Substitutions in an antibody Fv designed against an HPt domain-containing protein

The target was an HPt domain-containing protein from Aeromonadaceae.

Target sequence: MLNWQQLQDQLPLLDNEQLSKMSQELGEPVLLRLLAVFLNDGQTQGQVLAQAYSAKDYVQMARSCHSLTAACGSYGAVRCQFLSEKLEQSAKQLDEALINQQFTAWQMALSETLALVKERLHQANS

Starting Fv, numbered sequentially along each chain: VH: QVQLVESGGGVVQPGRSLRLSCAASGFTFSSYNMHWVRQTPDRGLEWVAIIVQKGRMTFYADSVKGRFTISRDNYKNTLYLQMNSLRAEDTAVYFCARESQTENGDVGLDYWGQGTLVTVSS VL: DIQMTQSPSTLSASVGDRVTITCRASQSVYNFFAWYQQKPGKAPKLLIYKASSLHTGVPSRFSGSGSGTEFTLTISGLQPDDFVTYYCLQPLLDSTFGQGTKVEIK

Folding the sequences together gives this model.
């Protein structure tokens, strides 16, 4: 039986098959602009979540995680999607020890995911 | 030769509707994202809307969202802008523009029409 | 909504001068950035795309630079036909033009 840490380790940062399907449907130029919007929104929502965490505002944490789950799912950010769902559940349960562990994992996954998206935008524009 | 020709502009009262058309020729219309851009002497250029080549996704400026609808007919090589609930601030010259494409993605708006004037006044 | 601030609004210069026009974005637009020229009574004309790439047929005296939130258009050796208006554009999904810069003869 796998715990949430083992499950998130098995998930990729980005689902490249989902992104390829989006590129075929919308065209690569539109996908790249959507990814740029995701980068900006991810940075903004990440800051809101981190501020809520520092303030121990678990209601705002749950709200931010709910929005991040939807945004991450839209772009195949599957690890961040999973962690946002778990962190939302833990914030609603007021499980402070689990919140601390999951926020640390979430912060790392978001940073790495946004770095991959930035790299893809940079390579397409070179 | 790439050509874009706008039509359908005119004088209308506030709250009324108007439909603009843009006839495209000289290129494979269905392969290009298309835009509407408007211009006034005092506000300059203002982007209005985009529609992707297959027509499945659209985006709008906040100033027109909910009132304007961009659409395309890839069989008639025509771009449309349906403008509802018109306001005085919608008075402008409206251009259609083609988004260039390269293997590296977005290049910009490389061909523009000459524009059609929309005047919204009592 | 990404705000674009273009400066200056008006620029006085002489033929042969080197001038720069600046645009700032309220959020990163990475290198999704374009510059346009517009002569009176005409539609805008693409000069620069992807921040620094020269569009086909544009004279080499035009150049663009920048990334992220700050971008410049440079015209080296102004010609008589260059005394017109210039606009920047961030072409993300809710695209935004700058307010324009009119280049006038001194």
């Amino acid at each position: 039986m796998l715990n949430w840490q083992q499950l998130q380790d098995q998930l990729p940062l980005l689902d490249n098959e989902q992104l390829s399907k989006m590129s075929q449907e919308l065209g690569e130029p539109v996908l790249l602009r959507l990814l740029a919007v995701f980068l900006n929104d991810g940075q903004t929502q990440g800051q809101v979540l981190a501020q809520a965490y520092s303030a121990k505002d678990y209601v705002q944490m749950a709200r931010s995680c709910h929005s991040l789950t939807a945004a991450c799912g839209s772009y195949g950010a599957v690890r961040c999607q999973f962690l946002s769902e778990k962190l939302e559940q833990s914030a609603k349960q007021l499980d402070e020890a689990l919140i601390n562990q999951q926020f640390t994992a979430w912060q790392m996954a978001l940073s790495e995911t946004l770095a991959l998206v930035k790299e893809r935008l940079h390579q397409a524009n070179s | 030769q790439v050509q874009l020709v706008e039509s359908g502009g005119g004088v209308v009262q506030p709250g009324r509707s108007l439909r603009l058309s843009c006839a495209a020729s000289g290129f494979t219309f269905s392969s290009y994202n298309m835009h509407w851009v408007r211009q006034t002497p005092d506000r300059g250029l203002e982007w209005v809307a985009i529609i992707v080549q297959k027509g499945r996704m659209t985006f709008y400026a906040d100033s027109v969202k909910g009132r304007f609808t961009i659409s395309r007919d890839n069989y008639k090589n025509t771009l449309y802008l349906q403008m509802n609930s018109l306001r005085a601030e919608d008075t402008a010259v409206y251009f259609c523009a083609r988004e260039s494409q390269t293997e590296n993605g977005d290049v910009g708006l490389d061909y523009w029409g000459q524009g059609t004037l929309v005047t919204v006044s009592s | 909504d990404i705000q674009m601030t273009q400066s200056p609004s008006t620029l006085s210069a002489s033929v042969g001068d080197r001038v720069t026009i600046t645009c700032r974005a309220s959020q990163s637009v990475y290198n999704f950035f374009a510059w346009y020229q517009q002569k009176p009574g005409k539609a805008p004309k693409l000069l620069i795309y992807k921040a620094s790439s020269l569009h086909t047929g544009v004279p080499s005296r035009f150049s663009g630079s920048g990334s992220g939130t700050e971008f410049t258009l440079t015209i080296s050796g102004l010609q008589p036909d260059d005394f017109v208006t210039y606009y920047c554009l961030q072409p993300l999904l809710d695209s935004t033009f700058g307010q324009g810069t009119k280049v006038e003869i001194k």

All structures and binding effects described here were predicted, and none was measured.

Round 1 tested light Leu93Ala in CDR-L3, where the leucine lay against target Arg33 and Leu34. Interaction with the target was predicted to be strongly disfavoured, and the starting design was kept. No reliable bound structure emerged; alanine was probably too small to cover this patch.

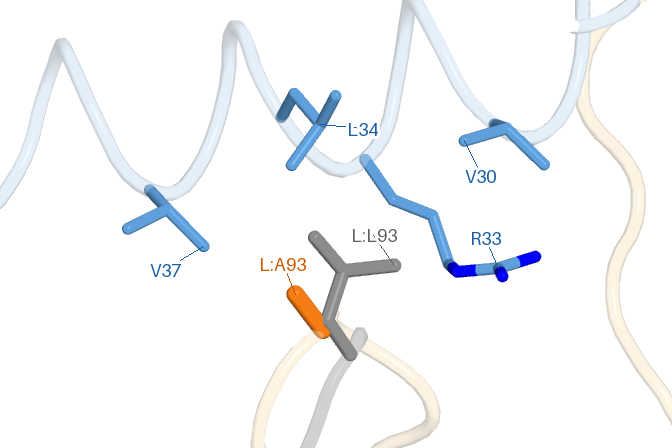
Light Leu93Ala near target Arg33 and Leu34, with the old side chain in gray, the new in orange and target residues in blue. The close-ups each come from a single predicted structure, whose polar contacts are dashed; some don't hold up in repeat predictions, and the text doesn't count them.

In round 2, light Phe32Glu replaced a CDR-L1 ring that contacted target Leu32, Arg33, Ala36 and Leu121. The modelled interaction lost much of its strength, and phenylalanine stayed. The variant could not be placed with confidence, plausibly because burying a carboxylate on this largely nonpolar surface was costly.

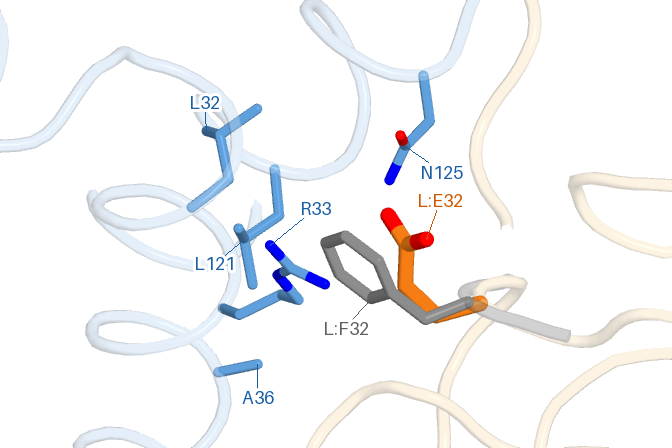
Light Phe32Glu, overlaid on the earlier pose, with target Leu32, Arg33, Ala36 and Leu121.

Round 3 introduced light Pro91Leu in CDR-L3, where the proline backbone hydrogen-bonded to target Arg33. Expected binding was greatly improved, and the substitution was carried forward. The bond persisted, the light Leu92 backbone also bonded to that arginine, and heavy Met57 reached target Leu34. The benefit therefore seemed indirect, perhaps arising from a better-seated loop.

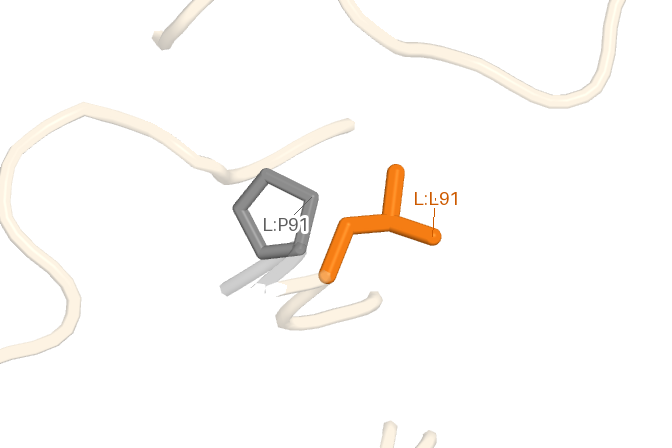
Light Pro91Leu, with no target residue near enough to be drawn.

Round 4 examined heavy Arg56Phe in CDR-H2, where the arginine grazed target Glu25. The substitution was roughly neutral for predicted affinity and was not kept. Phenylalanine rested more fully against Glu25, but light Tyr30 lost contact with target Leu121, so the changes may have cancelled.

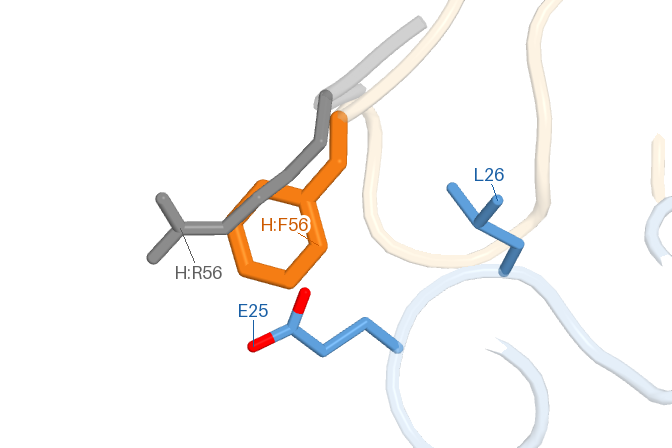
Heavy Arg56Phe beside target Glu25 and Leu26.

In round 5, light Tyr30Ser replaced a CDR-L1 tyrosine that covered target Ala36, Leu39, Asn40 and Leu121 and hydrogen-bonded to Asn40. Relative to the best design so far, the computed interaction was far weaker, and tyrosine stayed. Serine made no lasting contact, presumably because its hydroxyl lacked the reach provided by the ring.

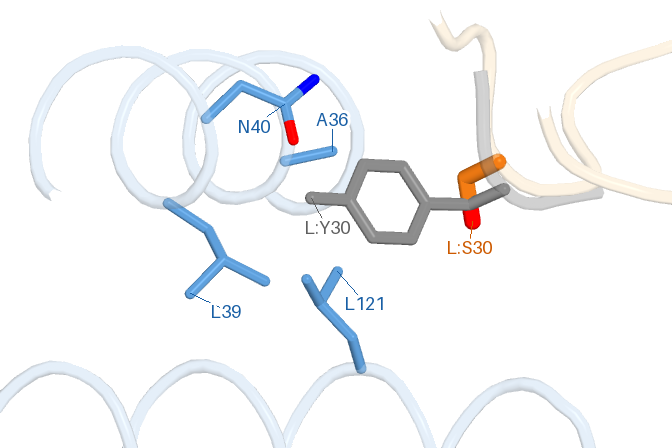
Light Tyr30Ser with target Ala36, Leu39, Asn40 and Leu121.

Round 6 tested heavy Glu99Gly in CDR-H3, where the glutamate formed a salt bridge with target Arg33. Binding was predicted to be strongly disfavoured, and the variant was dropped. It gave no dependable pose, but loss of the arginine's charge partner was a likely cause.

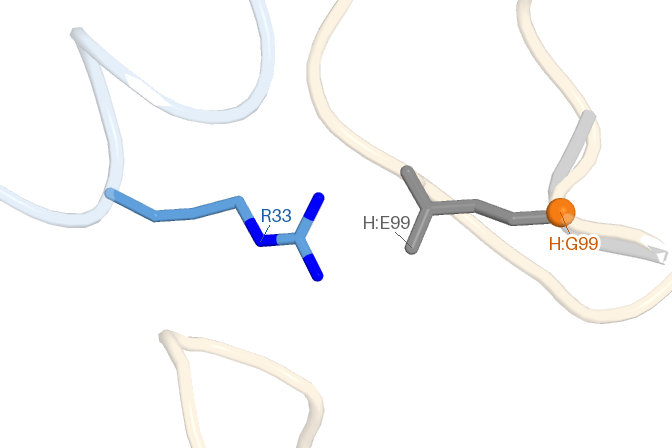
Heavy Glu99Gly, overlaid on the earlier pose, with target Arg33.

Round 7 tried light Tyr30Ile, again replacing the ring that spanned target Ala36, Leu39, Asn40 and Leu121. The modelled interaction lost considerable strength, and tyrosine was retained. The bound arrangement was uncertain. Together with the serine result, this suggested that neither a small polar group nor a branched hydrocarbon could replace a flat, hydrogen-bonding side chain.

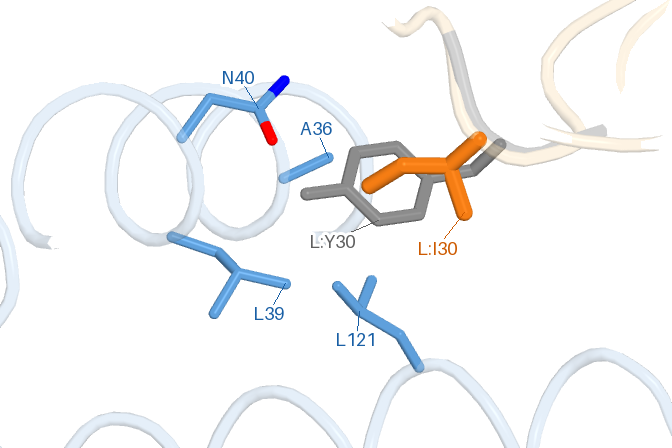
Light Tyr30Ile with target Ala36, Leu39, Asn40 and Leu121.

In round 8, light Asn31Pro altered a CDR-L1 residue hydrogen-bonded to target Asn125. Expected binding was greatly diminished, and the substitution was discarded. No trustworthy complex was obtained. Proline cannot donate hydrogen bonds and may also have distorted the loop between light Tyr30 and Phe32.

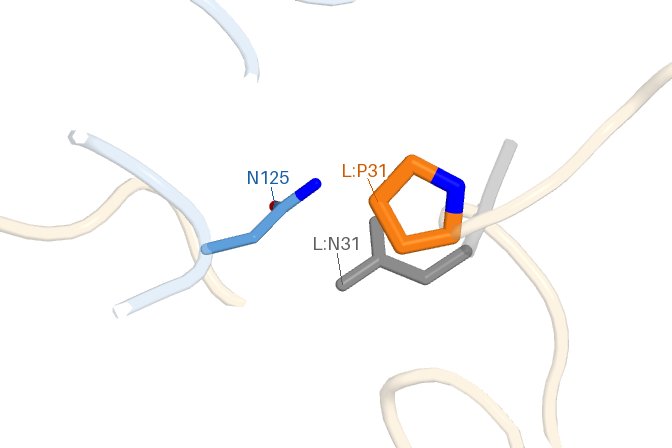
Light Asn31Pro beside target Asn125.

Round 9 introduced heavy Gly105Asp in CDR-H3, where the glycine brushed target Pro29 and Leu32. Predicted affinity was essentially unchanged, and glycine stayed. Aspartate made similarly faint contact with target Ala124 and Asn125, consistent with a peripheral position that contributed little.

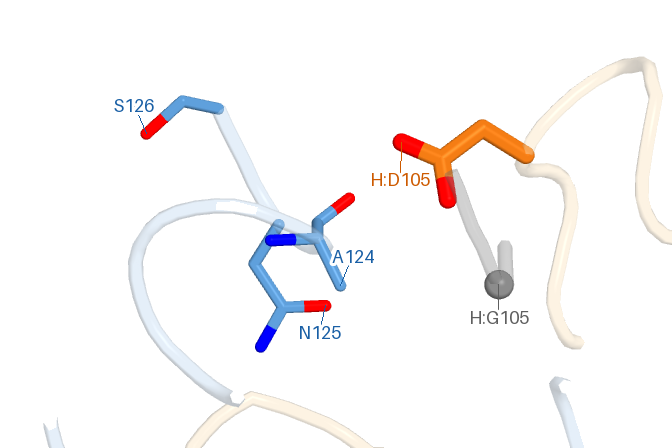
Heavy Gly105Asp, with the earlier binder overlaid on the new pose, near target Ala124, Asn125 and Ser126.

Round 10 examined heavy Val107Ile in CDR-H3, where the valine rested on target Arg33. The computed interaction was stronger than that of the best design so far, and the substitution was adopted. Isoleucine kept that contact and also reached target Pro29, its extra carbon probably filling a small nonpolar gap.

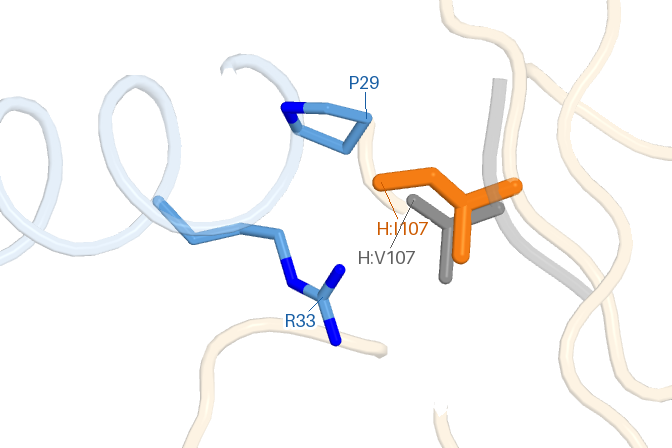
Heavy Val107Ile with target Pro29 and Arg33.

In round 11, light Leu91Pro restored the original residue where the leucine backbone bonded to target Arg33. Interaction was predicted to be strongly disfavoured, so leucine remained. The bond survived, but heavy Met57 parted from target Leu34 and light Tyr30 from target Leu121. This supported the inference that the leucine helped to position other residues.

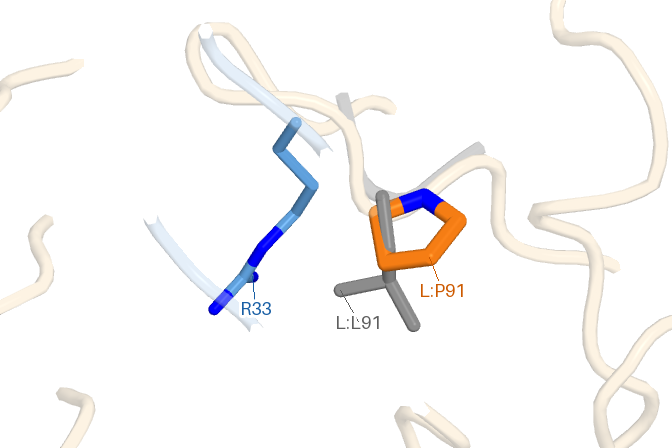
Light Leu91Pro beside target Arg33.

Round 12 tested light Leu92Lys in CDR-L3, where the leucine lay along target Arg33. The modelled interaction lost much of its strength, and the variant was set aside. The lysine backbone bonded to Arg33, while heavy Val52, Gln53 and Lys54 met target Leu26, Gly27 and Glu25, respectively. However, heavy Lys54 lost its hydrogen bond to the target Gln24 backbone, and heavy Ile107 left target Pro29 and Arg33. A positive charge beside the arginine may have shifted the whole Fv.

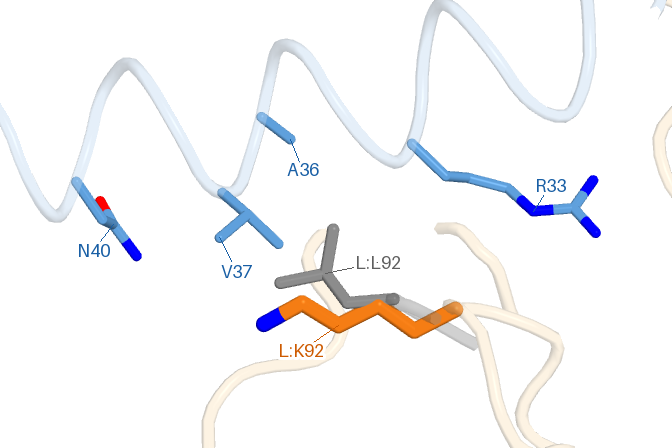
Light Leu92Lys with target Arg33, Ala36, Val37 and Asn40.

In round 13, heavy Glu99Gln exchanged the carboxylate paired with target Arg33 for an amide. Expected binding was greatly diminished, and glutamate stayed. The pose was unresolved. Because glutamine preserves size, this and the glycine result pointed to negative charge as the important property.

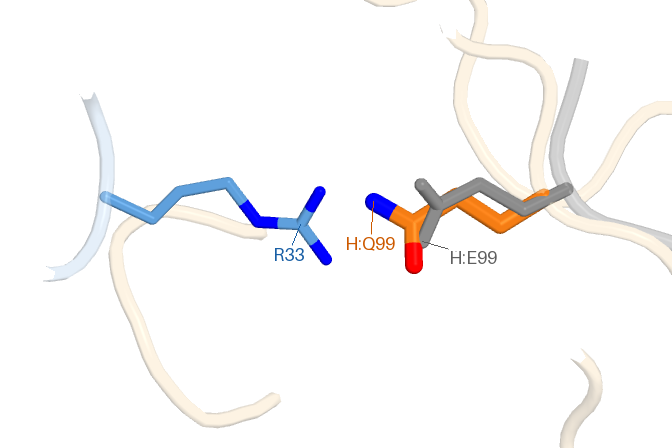
Heavy Glu99Gln, overlaid on the earlier pose, with target Arg33.

Round 14 introduced light Gln27Glu in CDR-L1, where the glutamine only skimmed target Asn40. The substitution was about neutral for predicted affinity and was not retained. Glutamate hydrogen-bonded to Asn40, but competition from water may have left little net gain.

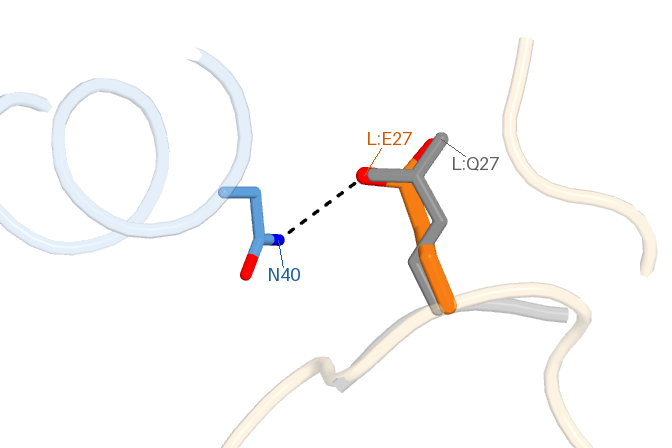
Light Gln27Glu beside target Asn40.

Round 15 examined light Asp94Pro in CDR-L3, where the aspartate had no persistent target contact. The computed interaction was stronger than that of the best design so far, and proline was carried forward. It made no stable contact either, but light Leu92 gained target Ala36 and Val37, and heavy Phe59 replaced heavy Met57 against target Leu34. Light Leu93 lost target Arg33 and Leu34. Proline may have stiffened the loop in a favourable shape, although removal of the charge could also have contributed.

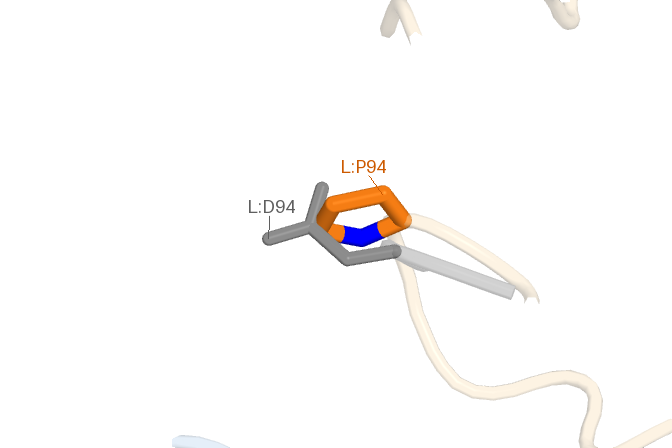
Light Asp94Pro, with no target residue near enough to be drawn.

In round 16, heavy Ile50Arg changed a CDR-H2 residue in marginal contact with target Arg33. Binding was predicted to be strongly disfavoured, and isoleucine stayed. The complex could not be modelled reliably; a long cationic side chain might have crowded and repelled the target arginine.

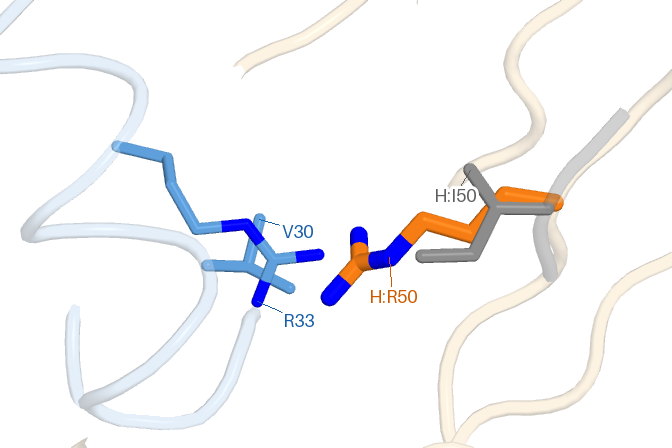
Heavy Ile50Arg, overlaid on the earlier pose, with target Val30 and Arg33.

Round 17 tested heavy Ser100Gly in CDR-H3, where the serine did not consistently touch the target. The modelled interaction kept about the same strength, and serine was retained. Glycine also made no lasting contact. Light Leu93 regained target Leu34 while heavy Ile107 lost target Pro29 and Arg33, possibly an even exchange.

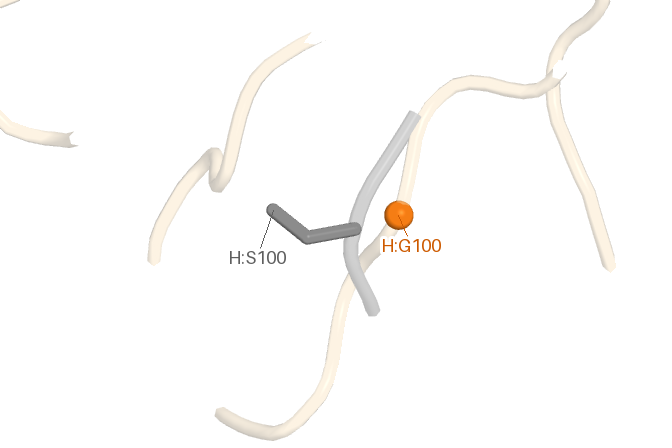
Heavy Ser100Gly, with no target residue near enough to be drawn.

The best design overall carried heavy Val107Ile + light Pro91Leu + light Asp94Pro. It was predicted to bind far better than the starting design, with a confidently modelled interface.

Final sequence: VH: QVQLVESGGGVVQPGRSLRLSCAASGFTFSSYNMHWVRQTPDRGLEWVAIIVQKGRMTFYADSVKGRFTISRDNYKNTLYLQMNSLRAEDTAVYFCARESQTENGDIGLDYWGQGTLVTVSS VL: DIQMTQSPSTLSASVGDRVTITCRASQSVYNFFAWYQQKPGKAPKLLIYKASSLHTGVPSRFSGSGSGTEFTLTISGLQPDDFVTYYCLQLLLPSTFGQGTKVEIK

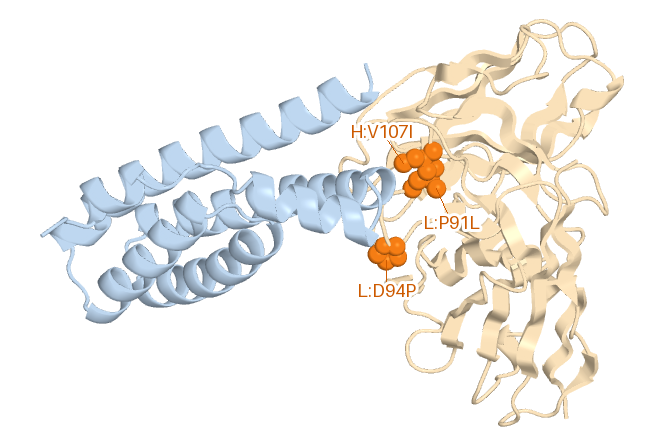
The final complex, with the target in pale blue, the binder in pale orange and side chains differing from the start as orange spheres.

Overall, the predictions favoured a binder that surrounded Arg33 on the target's helical surface, with a negative charge at heavy position 99, a backbone hydrogen bond from light position 91, and aliphatic side chains at light 92 and heavy 107, where isoleucine surpassed valine. They also favoured aromatic light Tyr30 and Phe32 over the patch around target Ala36, with light Tyr30 and Asn31 hydrogen-bonding to target Asn40 and Asn125, respectively. Heavy Val52, Met57 and Phe59 supplied further nonpolar contacts but were never varied. Light Leu91 and Pro94 appeared to help through loop shape, and leucine was preferred to alanine at light 93 in the starting design.

The predictions argued against placing positive charge near target Arg33, neutralising its glutamate partner, replacing the CDR-L1 rings with the non-aromatic residues tried, or putting proline between them. Substitutions at peripheral positions (heavy 56, 100 and 105 and light 27) brought no predicted gain, even when they added a contact.